# A nanobody against a carbon dioxide concentrating mechanism protein

A proline sits in a surface loop of this target, a carbon dioxide concentrating mechanism protein from Cyanophyceae, offering its nonpolar ring to a binder. Beside it runs a strand with accessible backbone groups. All structures and binding effects described here are inferred by computation, not observed.

Target sequence: MGAYSNVQDGAVIHGDPGQPTVLADYVTVGHRAVIHSAHIERGCLIGIGAIVLNGVRIGAGSTIGAGAVVTKDVPPQSLVLGIPGKVVRAVTETDVAEQIAHAQKYHQLALAHAGRGTTLGFEAHP

Starting nanobody: DVQLVESGGGLVQAGGSLRLSCAASGFTISDSNTYWGRQAPGKGREWVSGIFAEGGGTAYASSVKGRFTISRDNAKNTLYLQMNNLKPEDTALYYCVKQLGDDDEYNDNTYGGYYWGQGTQVTVSS

Modelled complex:
Amino acid sequence: MGAYSNVQDGAVIHGDPGQPTVLADYVTVGHRAVIHSAHIERGCLIGIGAIVLNGVRIGAGSTIGAGAVVTKDVPPQSLVLGIPGKVVRAVTETDVAEQIAHAQKYHQLALAHAGRGTTLGFEAHP
Amino acid sequence: DVQLVESGGGLVQAGGSLRLSCAASGFTISDSNTYWGRQAPGKGREWVSGIFAEGGGTAYASSVKGRFTISRDNAKNTLYLQMNNLKPEDTALYYCVKQLGDDDEYNDNTYGGYYWGQGTQVTVSS
């Protein structure tokens, strides 16, 4: 699992022998999503309840809509909806940036809850 | 009877430019999601860029952003890829690619849920 990636409650990440699931940096895997033997590239959002089947590569900056079932490779910056999942349009540069920022924010919140006591966005005092 | 015929490849020095063309037939390019993909020697196929059906935008792999520009000419039913500041690692067989729609039939050129052309070779010398 890459830097600043997060897997939300109820999500299932599984890989067959020799076919591991790989999550790159800044990946968010939504609640109850299922990922099986797939590569999820940088900055992707896997929506709540989505299913990504084995052998699929999801290109960087893509968004898999809630409940979508992804059976084919997904090019970069692609919005995928439906069952079976279809690329319907580009994910805008603004939306990609927001997906990455969300993953970063989740990481900062996790650090705060772990009791590290950091000031969000402020320098530590020596 | 979807056909994608790439042209414009060749040998070019690093830092140079090339423009690839893809003549499409059997479908209306503005109604489809179309892409450029490539395969470097000894590597798998990778996505380079996409241009989506009318209003859907464009997308780029991180390795080519700022250097490559995808476009189309709807009157000529032709997809283009302008490649600037070419690097040796851009050496590959470049494919024109169409996303399958609900009415499209699979054929010998179908791969991963997409129609792939025959490719045009781009070789970038150092």

Numbering is sequential along each chain, not by an antibody scheme. In the text, residues 71 to 93 are the target's and all others are the binder's. Initially, binder Y35, W47 and Y114 surround the proline, P75, while N33, F52, G56 and D102 meet the strand from K86 to A90. Each trial starts from the best design so far, the working design, and is compared with it.

## Around P75 and the edge of CDR2

Trial 1 evaluates Y35→V in CDR1 with T58→V in CDR2. This binder is predicted to bind far more weakly. Y35 packs against P75, whereas T58 only grazes A90. The variant cannot be placed confidently, so it is only an inference that valine is too short to cover the proline.

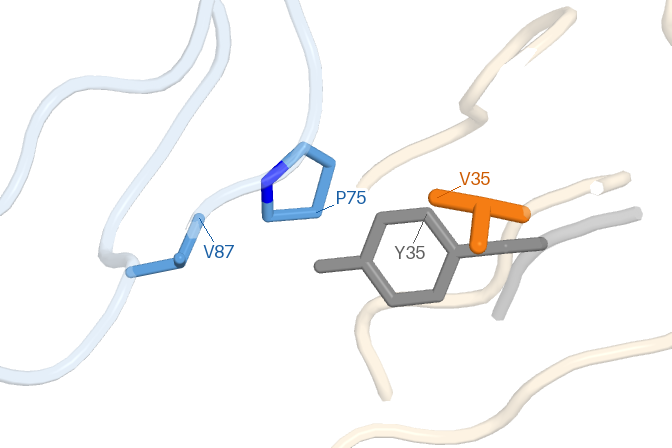
Y35→V near target P75 and V87, with the old side chain gray, the new one orange and target residues blue. These views use one predicted model apiece and draw its polar contacts as dashes; the text counts only contacts that most of the models share.

In trial 2, the predicted outcome of G113→R and Y114→V, both in CDR3, is a large loss. G113 lies at the fringe of K72, and Y114 both packs on P75 and hydrogen-bonds to the D73 backbone. No reliable pose emerges. Valine lacks the ring and hydroxyl, and arginine may be unwelcome beside a lysine.

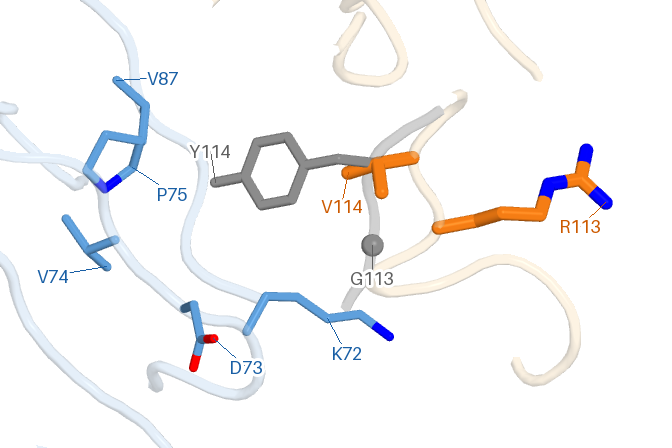
Y114→V and G113→R, laid onto the earlier pose, near target K72, D73 and P75.

In trial 3, T58→W probably makes no difference to predicted binding. Like threonine, tryptophan only brushes A90, so its extra bulk seems to find nothing to cover. T58 stays.

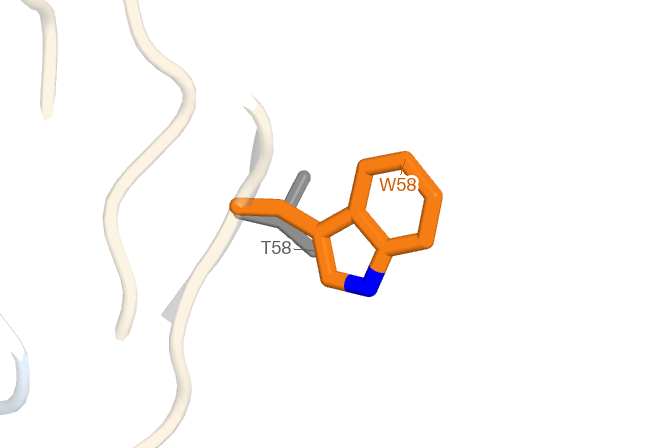
T58→W, with no target residue close enough to draw.

Trial 4 pairs G56→Y in CDR2 with Y114→F, and modelled binding is weaker. Y56 preserves the backbone hydrogen bond with A90 and adds packing on R89, while the Y60 backbone gains a bond to Q77. F114 still covers P75 but has no hydroxyl for D73, a loss that may outweigh those gains.

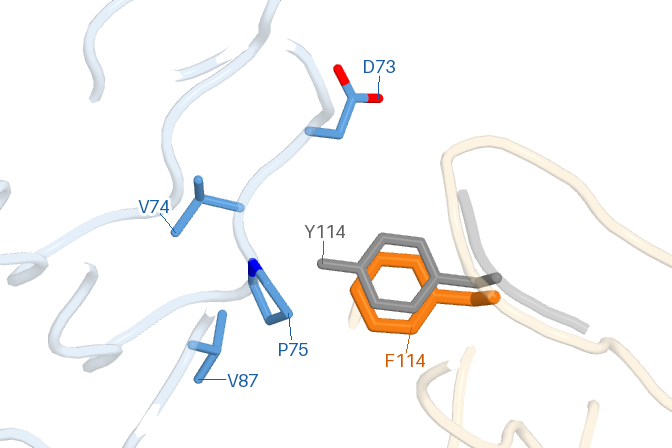
Y114→F near target D73 and P75.

## The V87 strand and the proline loop

For trial 5, the computed outcome of F52→S in CDR2 and D102→F in CDR3 is a steep loss. F52 lies across V87, R89 and A90, and D102 forms a salt bridge with K86. The variant has no dependable pose. Serine offers little nonpolar surface and phenylalanine no charge, so either could be responsible.

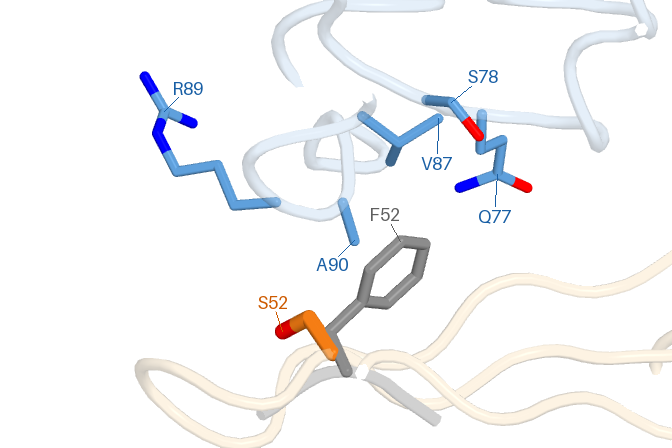
F52→S near target V87, R89 and A90.

In trial 6, N33→T in CDR1 with L100→I in CDR3 probably impairs predicted binding. N33 hydrogen-bonds to the V87 backbone, while L100 has no lasting target contact. Shorter threonine might miss that bond, though the variant's placement is too uncertain to tell.

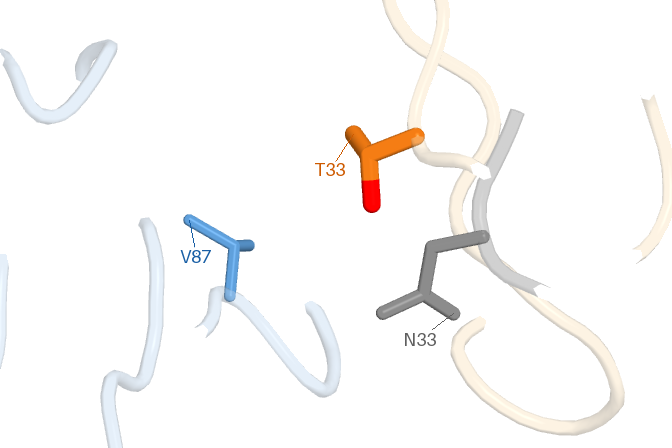
N33→T near target V87.

Trial 7 evaluates Y35→N with Y114→K. This binder is expected to bind much more weakly. Two rings that pack on P75 give way to polar side chains, plausibly poor partners for a proline, and no convincing complex results.

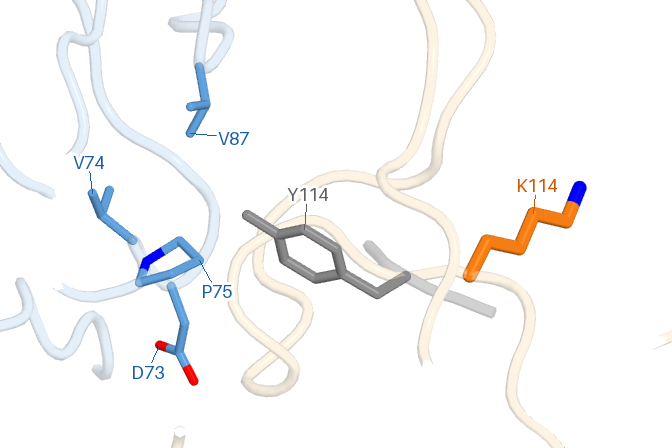
Y114→K, laid onto the earlier pose, near target D73 and P75.

In trial 8, the predicted outcome of N33→D alone is a large loss. There is no trustworthy pose, but chemistry suggests a reason: asparagine's amide can donate a hydrogen bond to the V87 backbone, whereas similarly sized aspartate can only accept one.

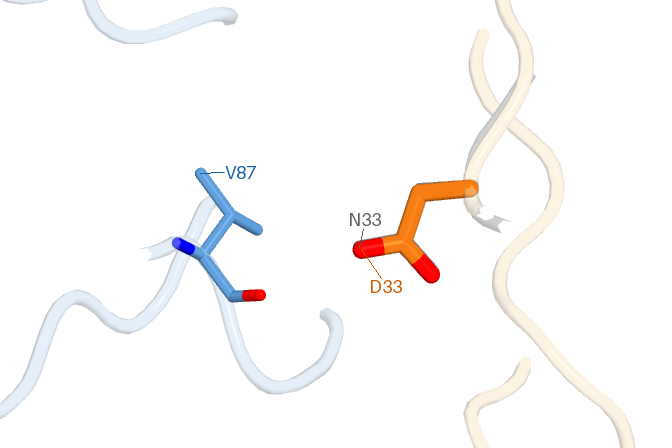
N33→D near target V87.

In trial 9, Y35→D with Y114→I probably impairs modelled binding severely. Both rings at P75 disappear, along with the hydroxyl that reaches D73, and the binder's position becomes uncertain. A charge against the proline could add a further cost.

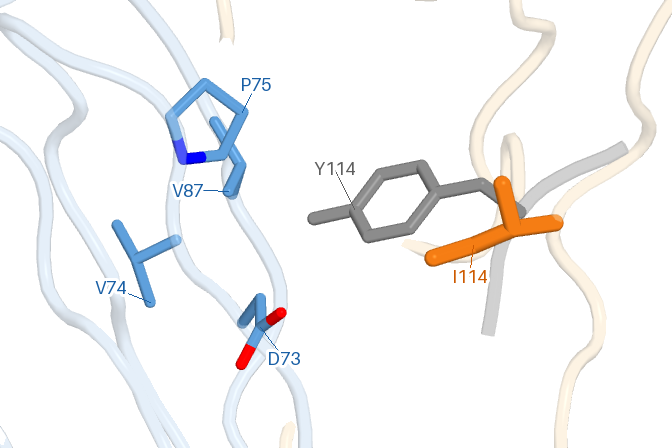
Y114→I, laid onto the earlier pose, near target D73 and P75.

Trial 10 combines F52→W with Y114→M, and predicted binding is far weaker. No pose is credible enough to separate the effects. Tryptophan may crowd the strand where F52 fits, and methionine cannot reproduce tyrosine's bond to D73. The starting nanobody remains the working design.

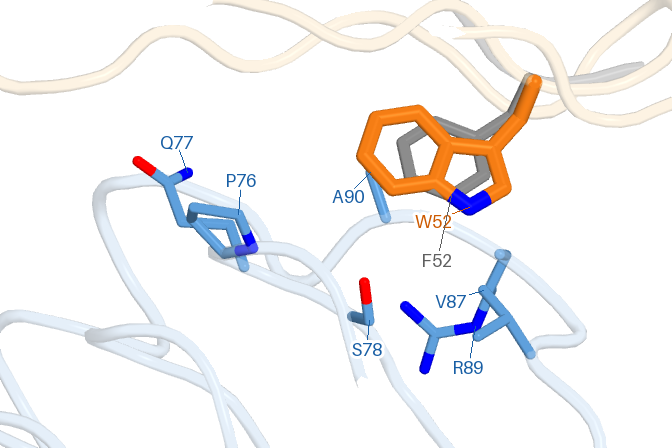
F52→W near target V87, R89 and A90.

## From D73 and Q77 to the strand

In trial 11, the computed outcome of A59→T in CDR2 and G112→N in CDR3 is an improvement. T59 keeps alanine's packing on Q77 and also reaches A90. Where glycine only skims K72 and D73, N112 packs on both and hydrogen-bonds to D73. Together these gains seem to outweigh the loss of framework K65's hydrogen bond to Q77. Both replacements enter the working design.

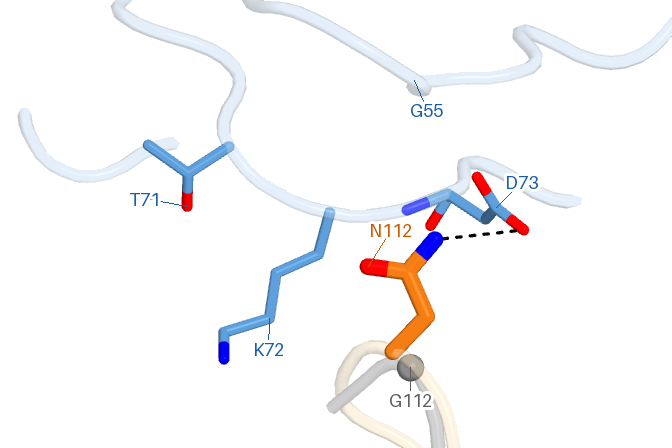
G112→N near target T71, K72 and D73.

In trial 12, Y35→L with F52→I probably impairs predicted binding. L35 still touches P75, and I52 holds V87 and R89 but misses A90. T59 gains P76, yet the working design's hydrogen bonds from Q99 to V87 and Y106 to K72 vanish, as does N112's packing on K72. Aliphatic side chains may seat the binder less well than rings.

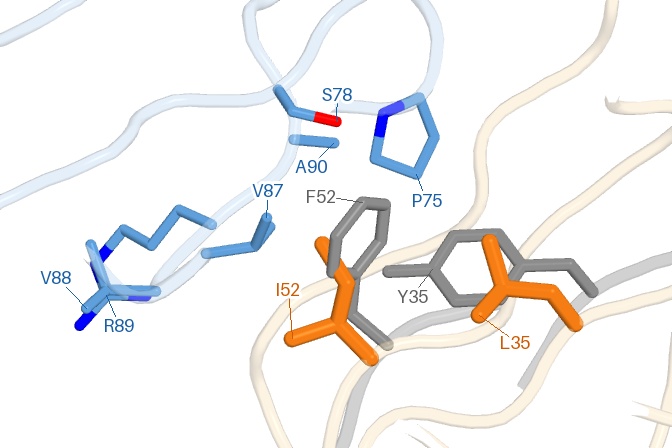
F52→I and Y35→L near target P75, V87, R89 and A90.

Trial 13 evaluates N33→D with Y111→G in CDR3. This binder is predicted to bind more weakly. D33 hardly touches V87 and loses the backbone bond, consistent with the need for a donor. Neither residue at 111 holds a target contact, and the Q99 and Y106 hydrogen bonds again disappear.

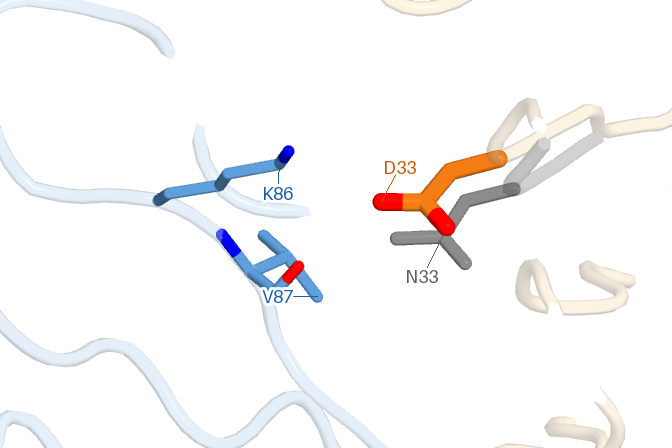
N33→D near target K86 and V87.

## CDR3 beside K72 and K86

For trial 14, the modelled outcome of L100→P and E105→Y, both in CDR3, is an improvement. Position 100 stays off the target. E105 has no stable contact either, but Y105 packs on K72, P84 and K86, as suits a ring among proline and lysine carbons. The D104 and N107 backbones gain hydrogen bonds to K72, and N112 gains one to the D73 backbone, while those of Q99 and Y106 are lost. Proline may help by shaping the loop, and both replacements carry forward.

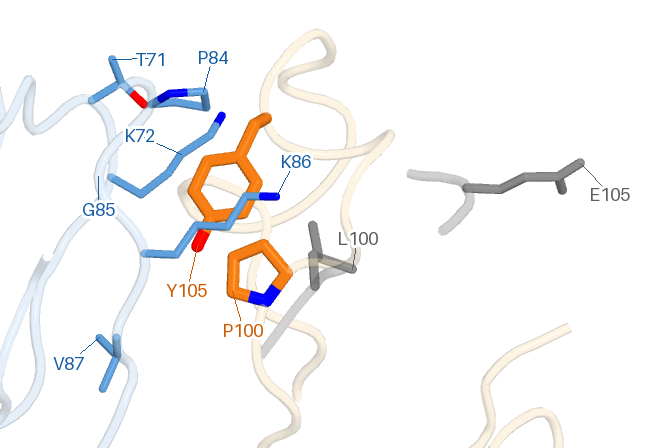
E105→Y and L100→P, with the old binder laid onto the new pose, near target K72, P84 and K86.

In trial 15, Y105→L with Y114→H probably impairs predicted binding greatly. L105 retains only P84. H114 packs on D73 but loses P75 and the backbone hydrogen bond. D104 and N112 also lose contacts with K72 and D73, suggesting that CDR3 loosens broadly.

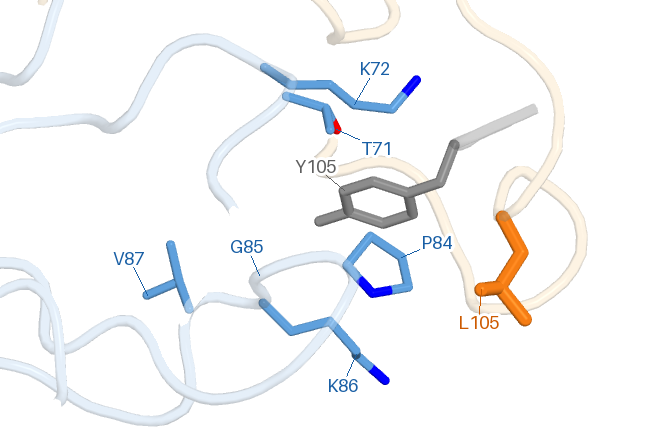
Y105→L near target K72, P84 and K86.

Trial 16 tests Y105→D alone, and computed binding is weaker. Aspartate forms a salt bridge with K86 and Q99 regains its bond to V87, but the ring's packing is gone, and D104, N107 and N112 lose contacts with K72. Covering this patch appears more valuable than pairing with its charge.

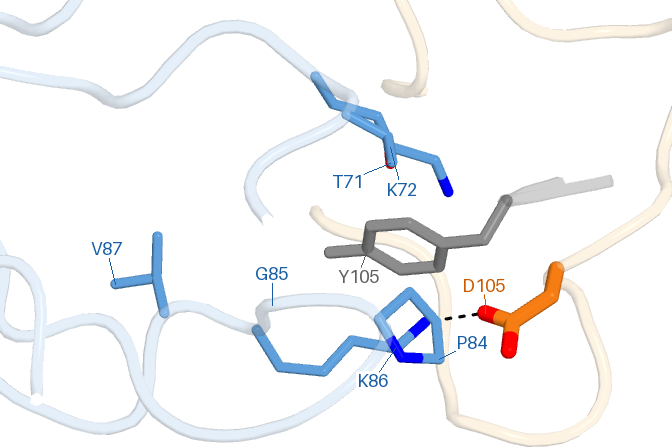
Y105→D near target K72, P84 and K86.

In trial 17, the predicted outcome of D102→T is a loss. Neutral threonine scarcely reaches K86, so the salt bridge breaks. Q99 bonds to V87, and Y105 to T71 and K72, while D104, N107 and N112 lose their K72 contacts. The missing charge is the likeliest cause.

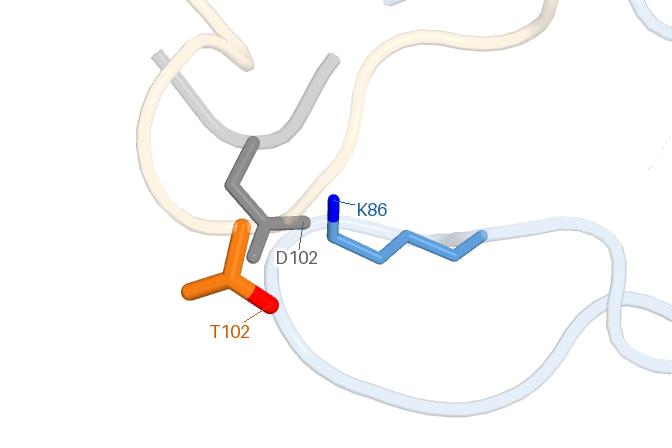
D102→T near target K86.

## CDR1 against P75

In trial 18, Y35→W probably improves predicted binding. Tryptophan packs on P75 as tyrosine does, perhaps covering it more fully. Q99 now packs on V87 and bonds to its backbone, Y105 bonds to T71, and D104, N107 and N112 lose their K72 contacts. Similar shifts accompany D102→T, so they alone do not explain the gain. W35 is kept.

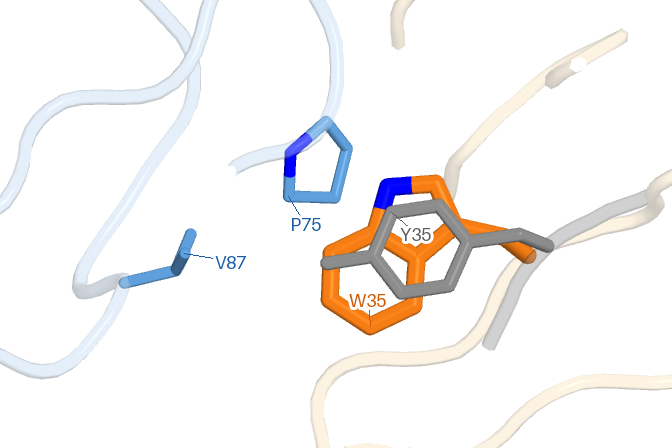
Y35→W near target P75 and V87.

## What this target wants

The best design overall carries Y35→W, A59→T, L100→P, E105→Y and G112→N. It is predicted to bind far better than the starting nanobody, with moderate confidence in the modelled interface.

Final nanobody: DVQLVESGGGLVQAGGSLRLSCAASGFTISDSNTWWGRQAPGKGREWVSGIFAEGGGTTYASSVKGRFTISRDNAKNTLYLQMNNLKPEDTALYYCVKQPGDDDYYNDNTYNGYYWGQGTQVTVSS

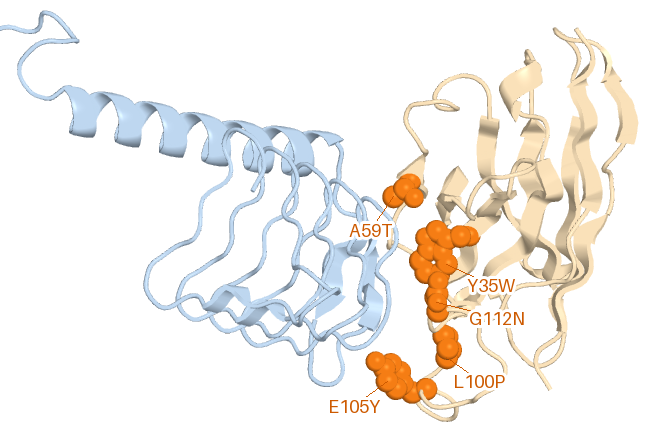
The final complex, with the target pale blue, the binder pale orange and side chains that differ from the start as orange spheres.

The predictions favor aromatic rings around target P75: tryptophan at binder position 35, the untested framework W47, and tyrosine at 114, whose hydroxyl also reaches the D73 backbone. Along the strand, they favor a hydrogen-bond donor at 33 for V87, phenylalanine at 52, and a negative charge at 102 for K86. Tyrosine at 105 suits the patch formed by K72, P84 and K86. Threonine at 59 beside Q77 and asparagine at 112 beside D73 are supported only as a pair, and proline at 100 only alongside Y105.

The clearest things to avoid are aspartate at 33 or 105 and loss of the charge at 102. Every variant that replaces F52 or Y114, or removes the ring at 35, also fares worse in the predictions, although each carries a second replacement that may share the blame.